Fitting a nanobody to an ABM domain protein

How does a binder cover greasy side chains while satisfying the charges and backbone groups beside them? That is the problem posed by this site on an ABM domain-containing protein from an unclassified Paenibacillus, where helices, a loop and a strand mix hydrophobic and polar chemistry. All structures and binding outcomes here are computed, not measured.

Target sequence: MMEQMTDMKSQENEVLELVMFRLKADTDPKQFIAAAGILEQLLANQIPGFVRRSLLCTEDGTSWTDLISWKDMQSAVSALKQLPATVEFKNFASMIDPQDMVMRHLIPAQKWGTES

Starting nanobody: QVQLQESGGGLVQAGDSLRLSCTTSGSTFDISGMGWFRQAPGEEREFGASIFLDIFIYYADSVKGRFTISRDNAKNTVYLQMNSLKAEDTAVYYCAANKHERIMSSNDFDYWGQGTQVTVSS

Predicted structure:
């Protein structure tokens, strides 16, 4: 009962965080992915409302997307206030070129597919 | 629901320093990024500087090294410290803010202030 109700609330209010960026010049993608993984451990273990994450890039490795699911908008926004103080986020963020960086918070308008 | 108020503009001489302030009010809980833009007479509004998540700072080439953006979250205020001012820095300076979305181009901010005039003589 309680676990099912919690899952229903998360699905109703789910927020997708889309962050698109390039890496700073001379950044080793393997080091970036490793830093992203360290941040993932912090997100999964210590940041309330974190649901899942996919780190994506174009085939040529020049454009990156960090796609994060949050339980709700409050969780996403609260994480943005907490994370900049952490060493894990600072290390991850230090490799990102801030020029042309884009972040969006999205709510599902409609969902299709054969998940069931 | 967010209001931005710039202050600190004025008339100064070339080589002087000036600090602009932008105070936010209203529903500011989820503002994640702020920026400064400027518009000289007869010109399009141009990007000057931005700060996102207190950690991502970006400057236009024309001001890099002379201008510094900073933020005081306790006062809901962002600053633009302008050093070594030049006549070509003469413009109306606009503060801008976003809540959840960040696009660094000049037209992608959700909220804008009224502007403050900076005039650099000689």
């Amino acid at each position: 009962m309680m676990e099912q109700m919690t899952d229903m609330k998360s699905q109703e209010n789910e927020v997708l965080e889309l962050v698109m960026f390039r890496l700073k010049a001379d950044t080793d993608p393997k080091q970036f992915i490793a830093a992203a993984g360290i941040l993932e451990q912090l997100l999964a273990n210590q940041i309330p409302g974190f649901v899942r994450r996919s780190l994506l890039c174009t085939e040529d490795g020049t454009s990156w997307t960090d796609l994060i699911s949050w339980k709700d908008m409050q969780s996403a926004v609260s994480a943005l206030k907490q994370l900049p103080a952490t060493v894990e986020f600072k290390n991850f963020a230090s490799m990102i070129d801030p020029q042309d960086m884009v972040m969006r918070h999205l709510i599902p308008a409609q969902k299709w597919g054969t998940e069931s | 629901q967010v209001q931005l108020q710039e202050s600190g503009g004025g008339l100064v001489q070339a080589g002087d320093s000036l600090r602009l302030s932008c105070t936010t009010s209203g529903s500011t809980f989820d503002i994640s990024g702020m920026g400064w833009f400027r518009q000289a007479p007869g010109e399009e509004r141009e990007f000057g500087a931005s700060i996102f998540l207190d950690i991502f700072i970006y400057y236009a080439d024309s001001v890099k090294g002379r201008f510094t953006i900073s933020r005081d979250n306790a006062k809901n205020t962002v600053y633009l410290q302008m050093n070594s001012l030049k006549a070509e820095d003469t413009a109306v300076y606009y503060c801008a803010a976003n809540k959840h979305e960040r696009i660094m181009s000049s037209n992608d901010f959700d909220y804008w202030g009224q502007g403050t005039q900076v005039t650099v003589s000689s």

Numbering runs sequentially along each chain, without an antibody scheme. At the start, the binder's CDR1 loop rests on target V77, CDR2 reaches from the helices across the loop to the strand, and CDR3 meets target V77, V102 and H105. Mutations are always in the binder. Each design builds on the best design so far, and its mutations are kept only if predicted binding improves.

Q: What does F56Y+R102W+M104K do to binding?

A: It impairs predicted binding. In CDR3, W102 gains a backbone hydrogen bond with target M103, and K104 a salt bridge with target D100. In CDR2, however, Y56 loses the phenylalanine's contacts with target F89 and I96. A hydroxyl may suit that greasy patch poorly, though the three effects cannot be separated.

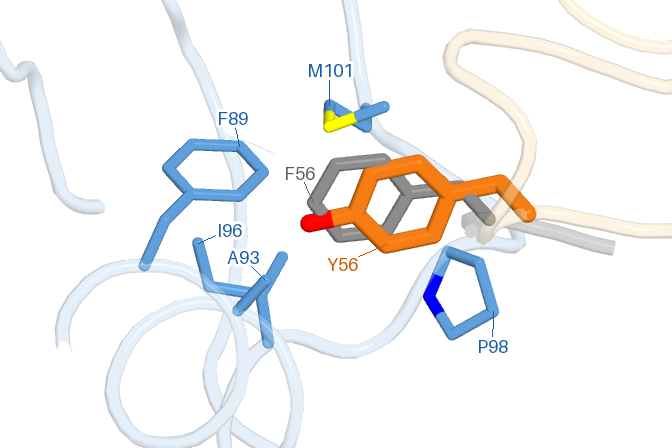
F56Y with target F89, A93, I96, P98 and M101, showing the old side chain in gray, the new in orange and target residues in blue. The close-ups each come from a single predicted structure, whose polar contacts are dashed; the discussion ignores those that don't recur across predictions.

Q: How does S32N+L53F+Y58N rank against the best design so far?

A: Below it in predicted binding. The larger F53 reaches target M101 and M103 while binder F52 loses both, suggesting that the rings compete. N58 hydrogen-bonds to the backbone of target P98 but gives up Q99, and N32 in CDR1 only grazes target L80 and K81.

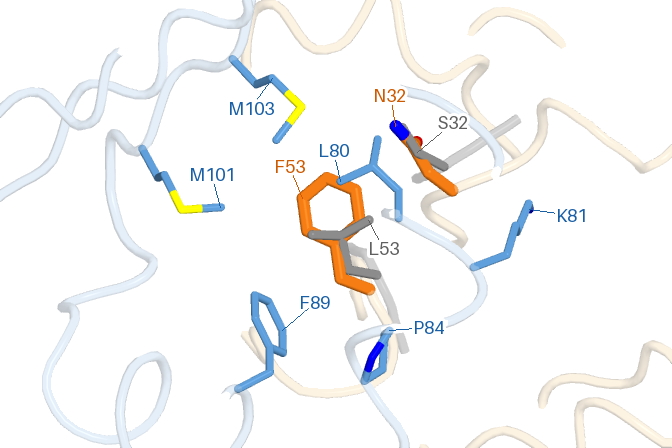
L53F and S32N with target L80, K81, P84, F89, M101 and M103.

Q: Does Y58F make the binder stick better?

A: No, predicted binding is far worse. The ring still lies against target P98, but removing its hydroxyl costs the hydrogen bond and packing with target Q99. Binder F56 also slips off target F89. That polar link probably helps seat CDR2.

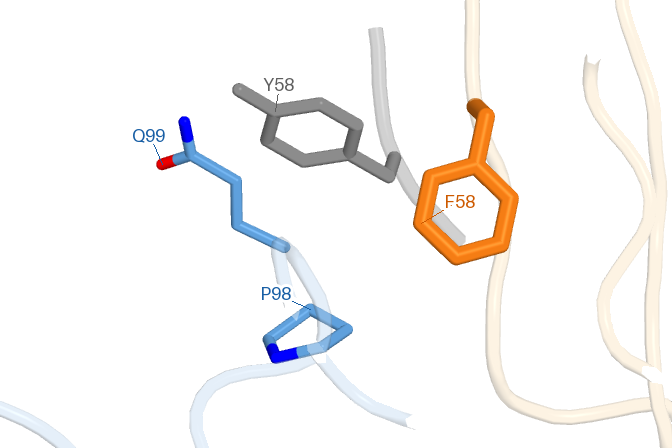
Y58F with target P98 and Q99.

Q: Suppose I103Q is present. Is this a poorer binder?

A: No, it is predicted to be about as good. This CDR3 residue leaves target V102 and only brushes R104, and binder F56 loses target F89. Meanwhile, binder R102 gains a hydrogen bond to the backbone of target P98, which may compensate.

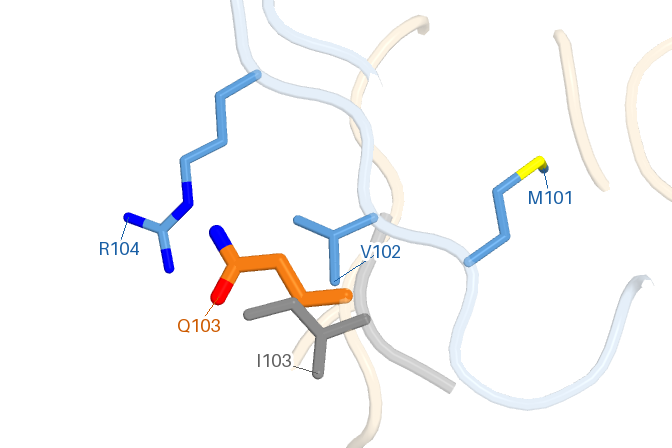
I103Q with target M101, V102 and R104.

Q: What affinity change is expected for F52S+I57A+R102E?

A: A large decrease, with no reliable placement of the binder. Beforehand, F52 lies against target M101 and M103, while I57 and R102 make only glancing contact. Trading that ring for a small, polar serine is a plausible cause, but the other mutations may contribute.

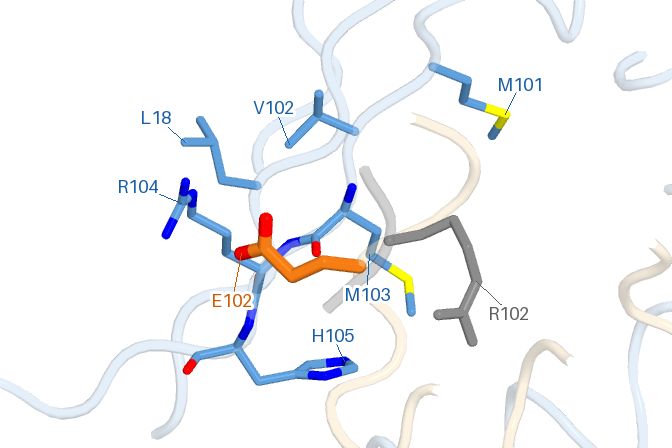
R102E, with the variant overlaid on the earlier pose, beside target L18, M101, V102, M103, R104 and H105.

Q: Would I31G+H100V+I103V disrupt binding?

A: No, modelled binding looks about the same. V103 keeps the contact with target V102, and position 31 has no lasting contact either way. V100 loses the histidine's hold on target V77 and H105, so those contacts seem dispensable in this combination.

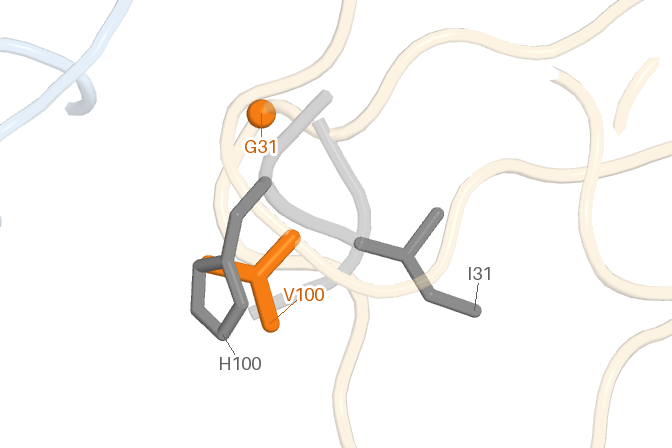
H100V and I31G, with the old binder overlaid on the new pose and no target residue near enough to draw.

Q: What effect does F56L have on binding?

A: It greatly impairs predicted binding. F56 nestles among target F89, A93, I96, P98 and M101, and with leucine no dependable complex emerges. Leucine is hydrophobic too, so the ring's size and flat shape probably matter.

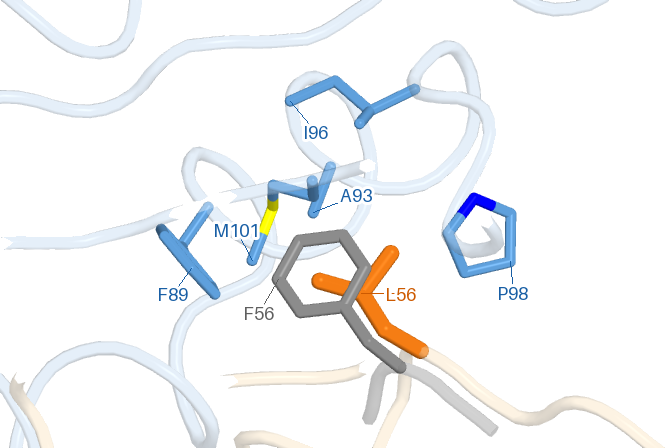
F56L with target F89, A93, I96, P98 and M101.

Q: Where does F52N+F56L+Y58F stand against the best design so far?

A: Far below it in the predictions, and its bound position is uncertain. The design removes the ring on target M101 and M103, the ring beside target F89 and the hydroxyl that bonds to target Q99. F56L and Y58F are each damaging alone, so this says little about F52N.

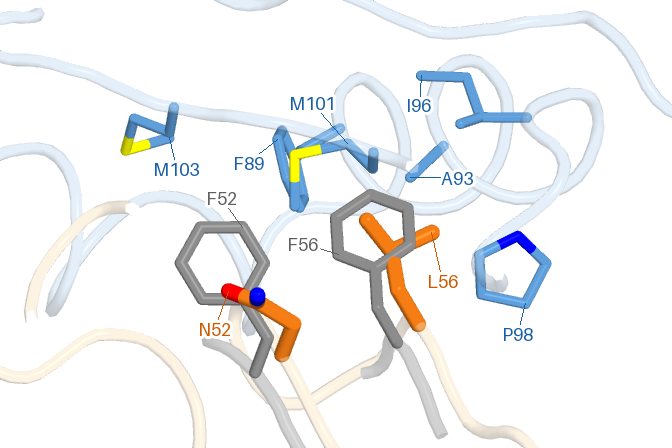
F56L and F52N with target F89, A93, I96, P98, M101 and M103.

Q: Does F52L+L53V+F56M give a tighter grip?

A: No, predicted binding is much worse. The original side chains cover a surface including target L80, F89 and M101, and their replacements, though still greasy, yield no trustworthy pose. Loss of the F56 ring could be enough to explain this, but it is not isolated here.

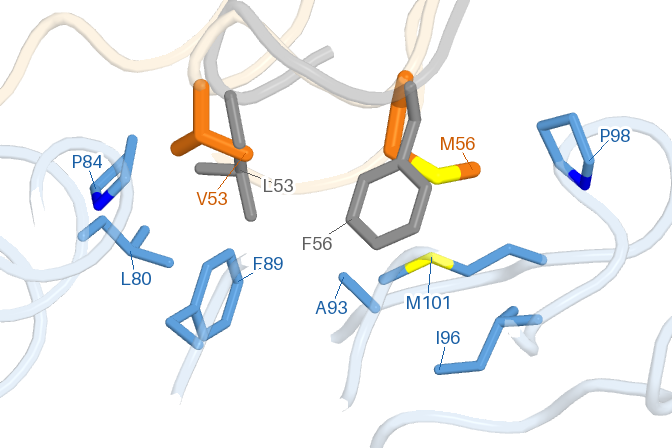
F56M and L53V with target L80, P84, F89, A93, I96, P98 and M101.

Q: With I57D in place, does the nanobody become a poorer binder?

A: Yes, a poorer one is predicted. Both side chains merely skim target P98. Elsewhere, binder R102 gains target M101 and binder I103 loses target V102. These contacts do not clearly explain the result, though a charge between F56 and Y58 might unsettle CDR2.

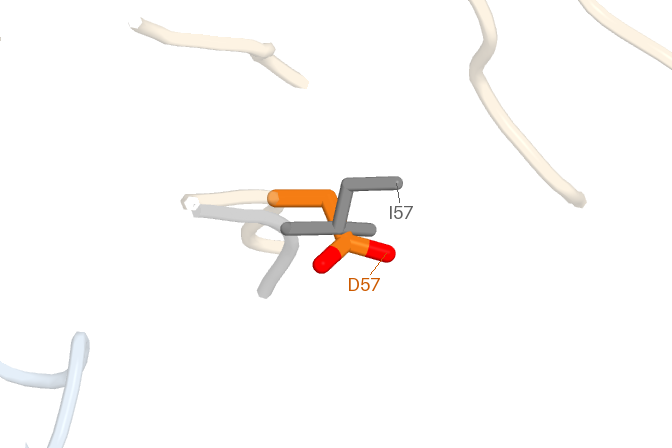
I57D, with no target residue near enough to draw.

Q: How is affinity expected to change with F52I+F56L+I57N?

A: It falls sharply. I52 retains target M101 but loses M103, and L56 retains target A93 and M101 but loses F89, I96 and P98. Position 57 stays peripheral. The smaller side chains appear to leave the hydrophobic surface underfilled.

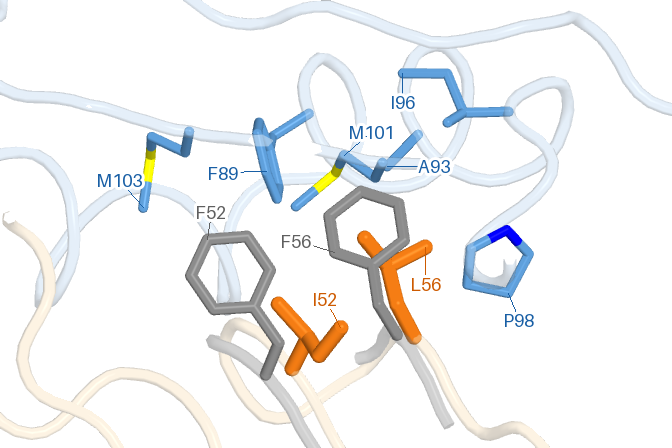
F56L and F52I with target F89, A93, I96, P98, M101 and M103.

Q: Would F52Y+F56H+H100V interfere with binding?

A: Yes, predicted binding is badly disrupted, leaving no credible pose to inspect. Both phenylalanines that lie against target M101 become more polar rings. H100V is tolerated in an earlier combination, so suspicion falls on the CDR2 pair, where aromatic character alone may not suffice.

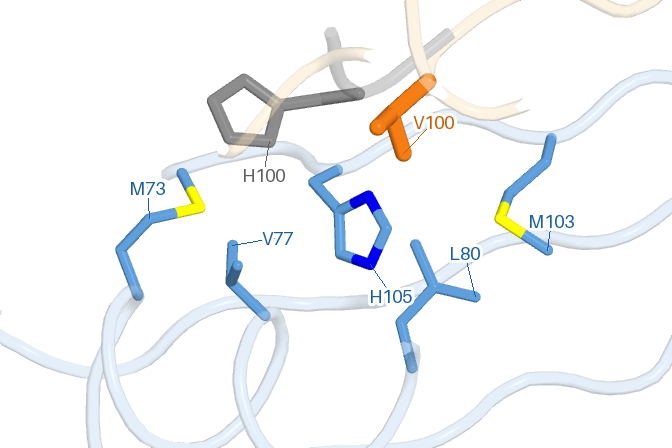
H100V with target M73, V77, L80, M103 and H105.

Q: What does F29L do to binding?

A: It enhances predicted binding, and is carried forward in the new best design so far. F29 in CDR1 rests on target V77, whereas L29 makes no persistent contact. Binder I31 picks up target L80, binder L53 shifts from target L80 to P84, and binder H100 loses its backbone hydrogen bond to target H105. The benefit may therefore be indirect, coming from how neighboring residues settle.

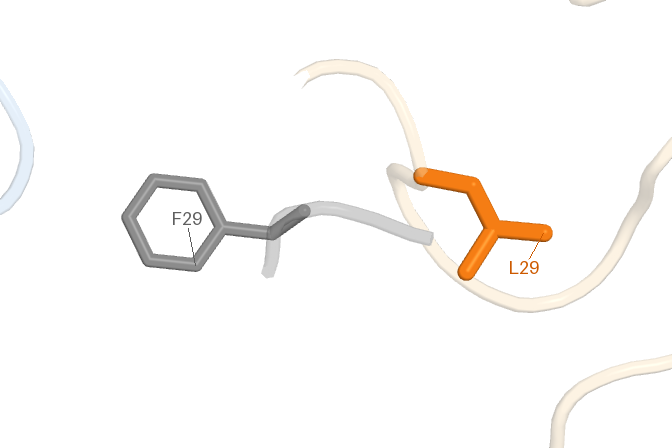
F29L, with the old binder overlaid on the new pose and no target residue near enough to draw.

Q: How does D30R rank against the best design so far, which now carries F29L?

A: Far below it in predicted binding. In that design, D30 forms a salt bridge with target K81. Arginine lies against target M73 instead, and the newly gained contacts of binder I31 and L53 disappear. Reversing the charge beside a lysine is a likely problem.

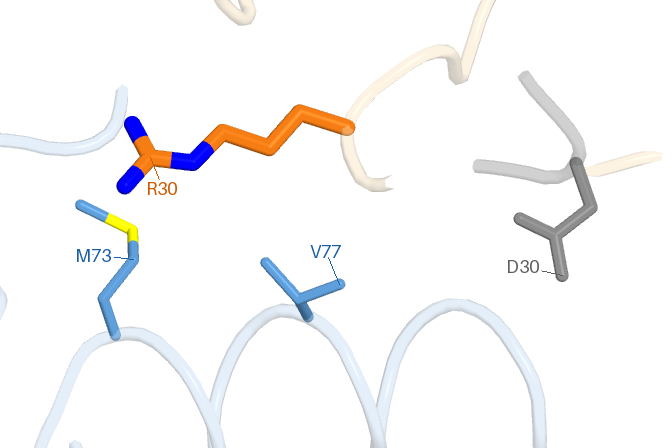
D30R, with the old binder overlaid on the new pose, beside target M73 and V77.

Q: Does E101D help the binder stick?

A: No, it makes modelled binding worse. E101 in CDR3 lies against target R104, and their backbones share a hydrogen bond. Aspartate only grazes target M103, R104 and H105. Since the charge is unchanged, the shorter reach probably matters.

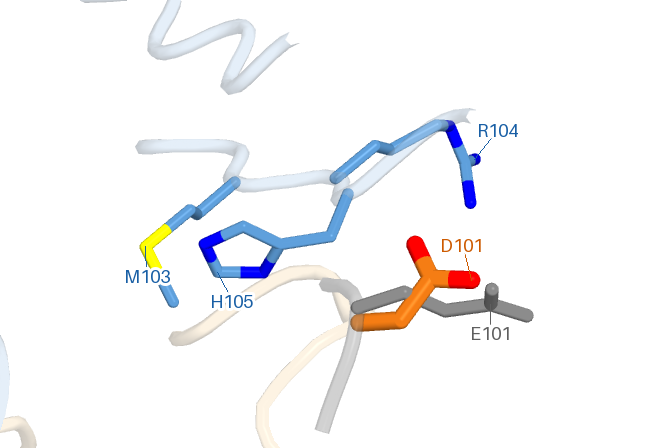
E101D with target M103, R104 and H105.

Q: Suppose the binder carries I31V+F52P+S106Q. Is it weaker?

A: Yes, it is predicted to be far weaker, with no settled binding arrangement. Before mutation, I31 contacts target V77, L80 and K81, F52 covers target M101 and M103, and S106 brushes target D100. Proline may distort the CDR2 backbone, although no single mutation can be blamed.

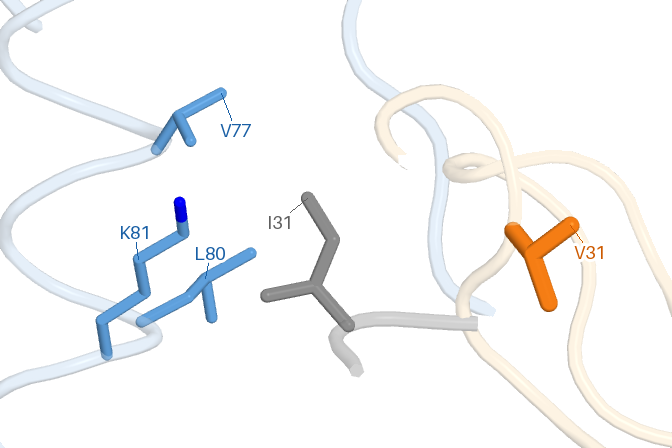
I31V, with the variant overlaid on the earlier pose, beside target V77, L80 and K81.

Q: What is the expected affinity change for D30E?

A: A large decrease. Glutamate keeps the charge but loses the salt bridge to target K81 and finds no steady partner. As with D30R, binder I31 leaves target L80 and binder L53 leaves target P84 and F89. This position seems to need aspartate's length as well as its charge.

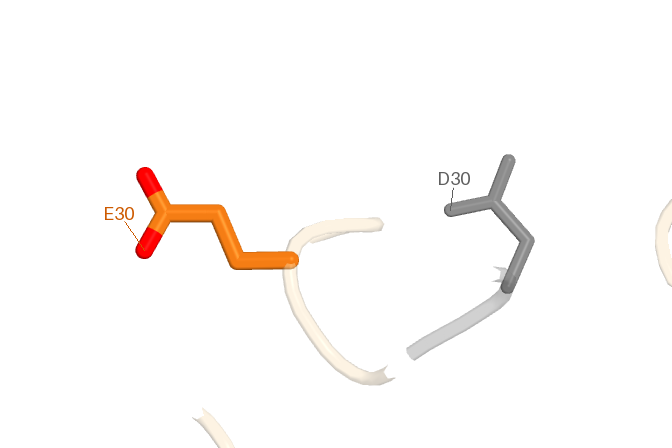
D30E, with the old binder overlaid on the new pose and no target residue near enough to draw.

Q: Would F56V disrupt binding?

A: Yes, severely in the prediction, and the binder cannot be placed with confidence. A short, branched valine presumably cannot span the patch from target F89 to M101 as phenylalanine does, echoing F56L.

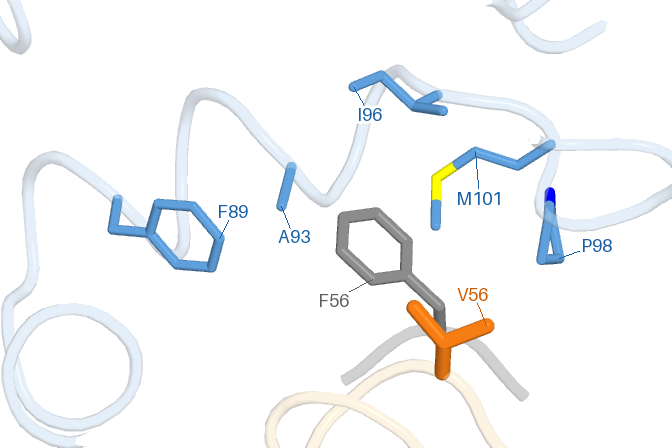
F56V with target F89, A93, I96, P98 and M101.

Q: How does F52L+H100I+I103Y affect binding?

A: It enhances predicted binding, and all three mutations are kept. Where H100 only brushes the target strand, I100 presses against target V77 and L80 and restores the backbone hydrogen bond to H105. Y103 trades target M103 for V102 and R104. L52 hardly reaches target M101, but binder M104 now covers it. Better CDR3 packing plausibly offsets the lost F52 ring, though the credit belongs to the combination.

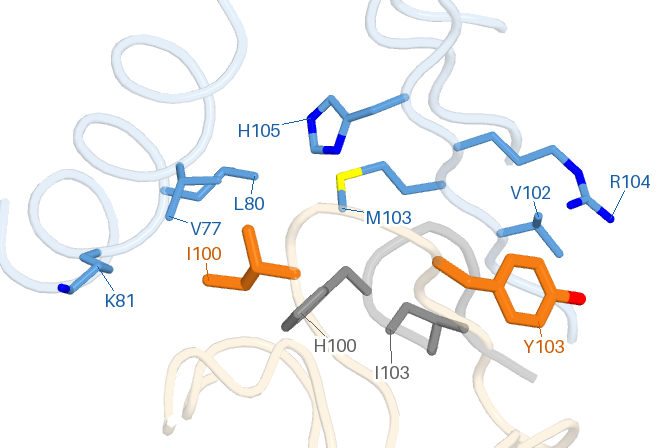
H100I and I103Y with target V77, L80, K81, V102, M103, R104 and H105.

The best design overall is F29L+F52L+H100I+I103Y, which has a confidently modelled interface and is predicted to bind far better than the start.

Final sequence: QVQLQESGGGLVQAGDSLRLSCTTSGSTLDISGMGWFRQAPGEEREFGASILLDIFIYYADSVKGRFTISRDNAKNTVYLQMNSLKAEDTAVYYCAANKIERYMSSNDFDYWGQGTQVTVSS

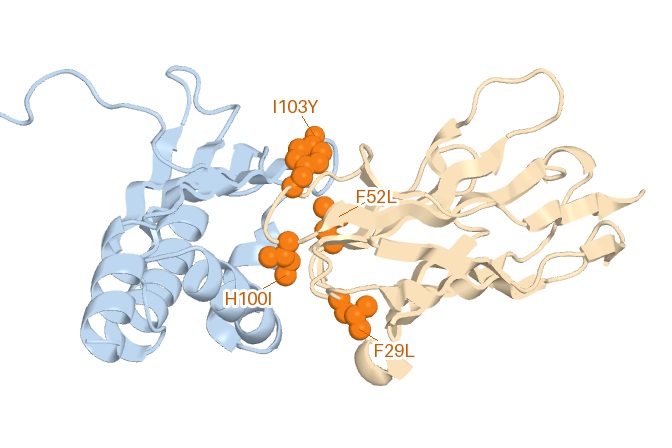
The whole final complex, with the target in pale blue, the binder in pale orange and side chains that differ from the start as orange spheres.

What does this target want? The predictions favor phenylalanine at binder position 56, against target F89, A93, I96 and M101, with binder L53 and I55 covering nearby helical surface. They also favor precise polar partners: tyrosine at 58 for target Q99, aspartate at 30 for target K81, and glutamate over aspartate at 101.

Other binder positions offer more freedom. Leucine is favored over phenylalanine at 29, apparently indirectly. Positions 100 and 103 tolerate change, and the best predicted combination puts isoleucine against target V77 and L80 and tyrosine against target V102 and R104, alongside leucine at 52. The predictions argue against shrinking F56, removing the Y58 hydroxyl, putting aspartate at 57, or lengthening D30 or reversing its charge. At these positions, even a mutation that looks conservative can be costly in the model.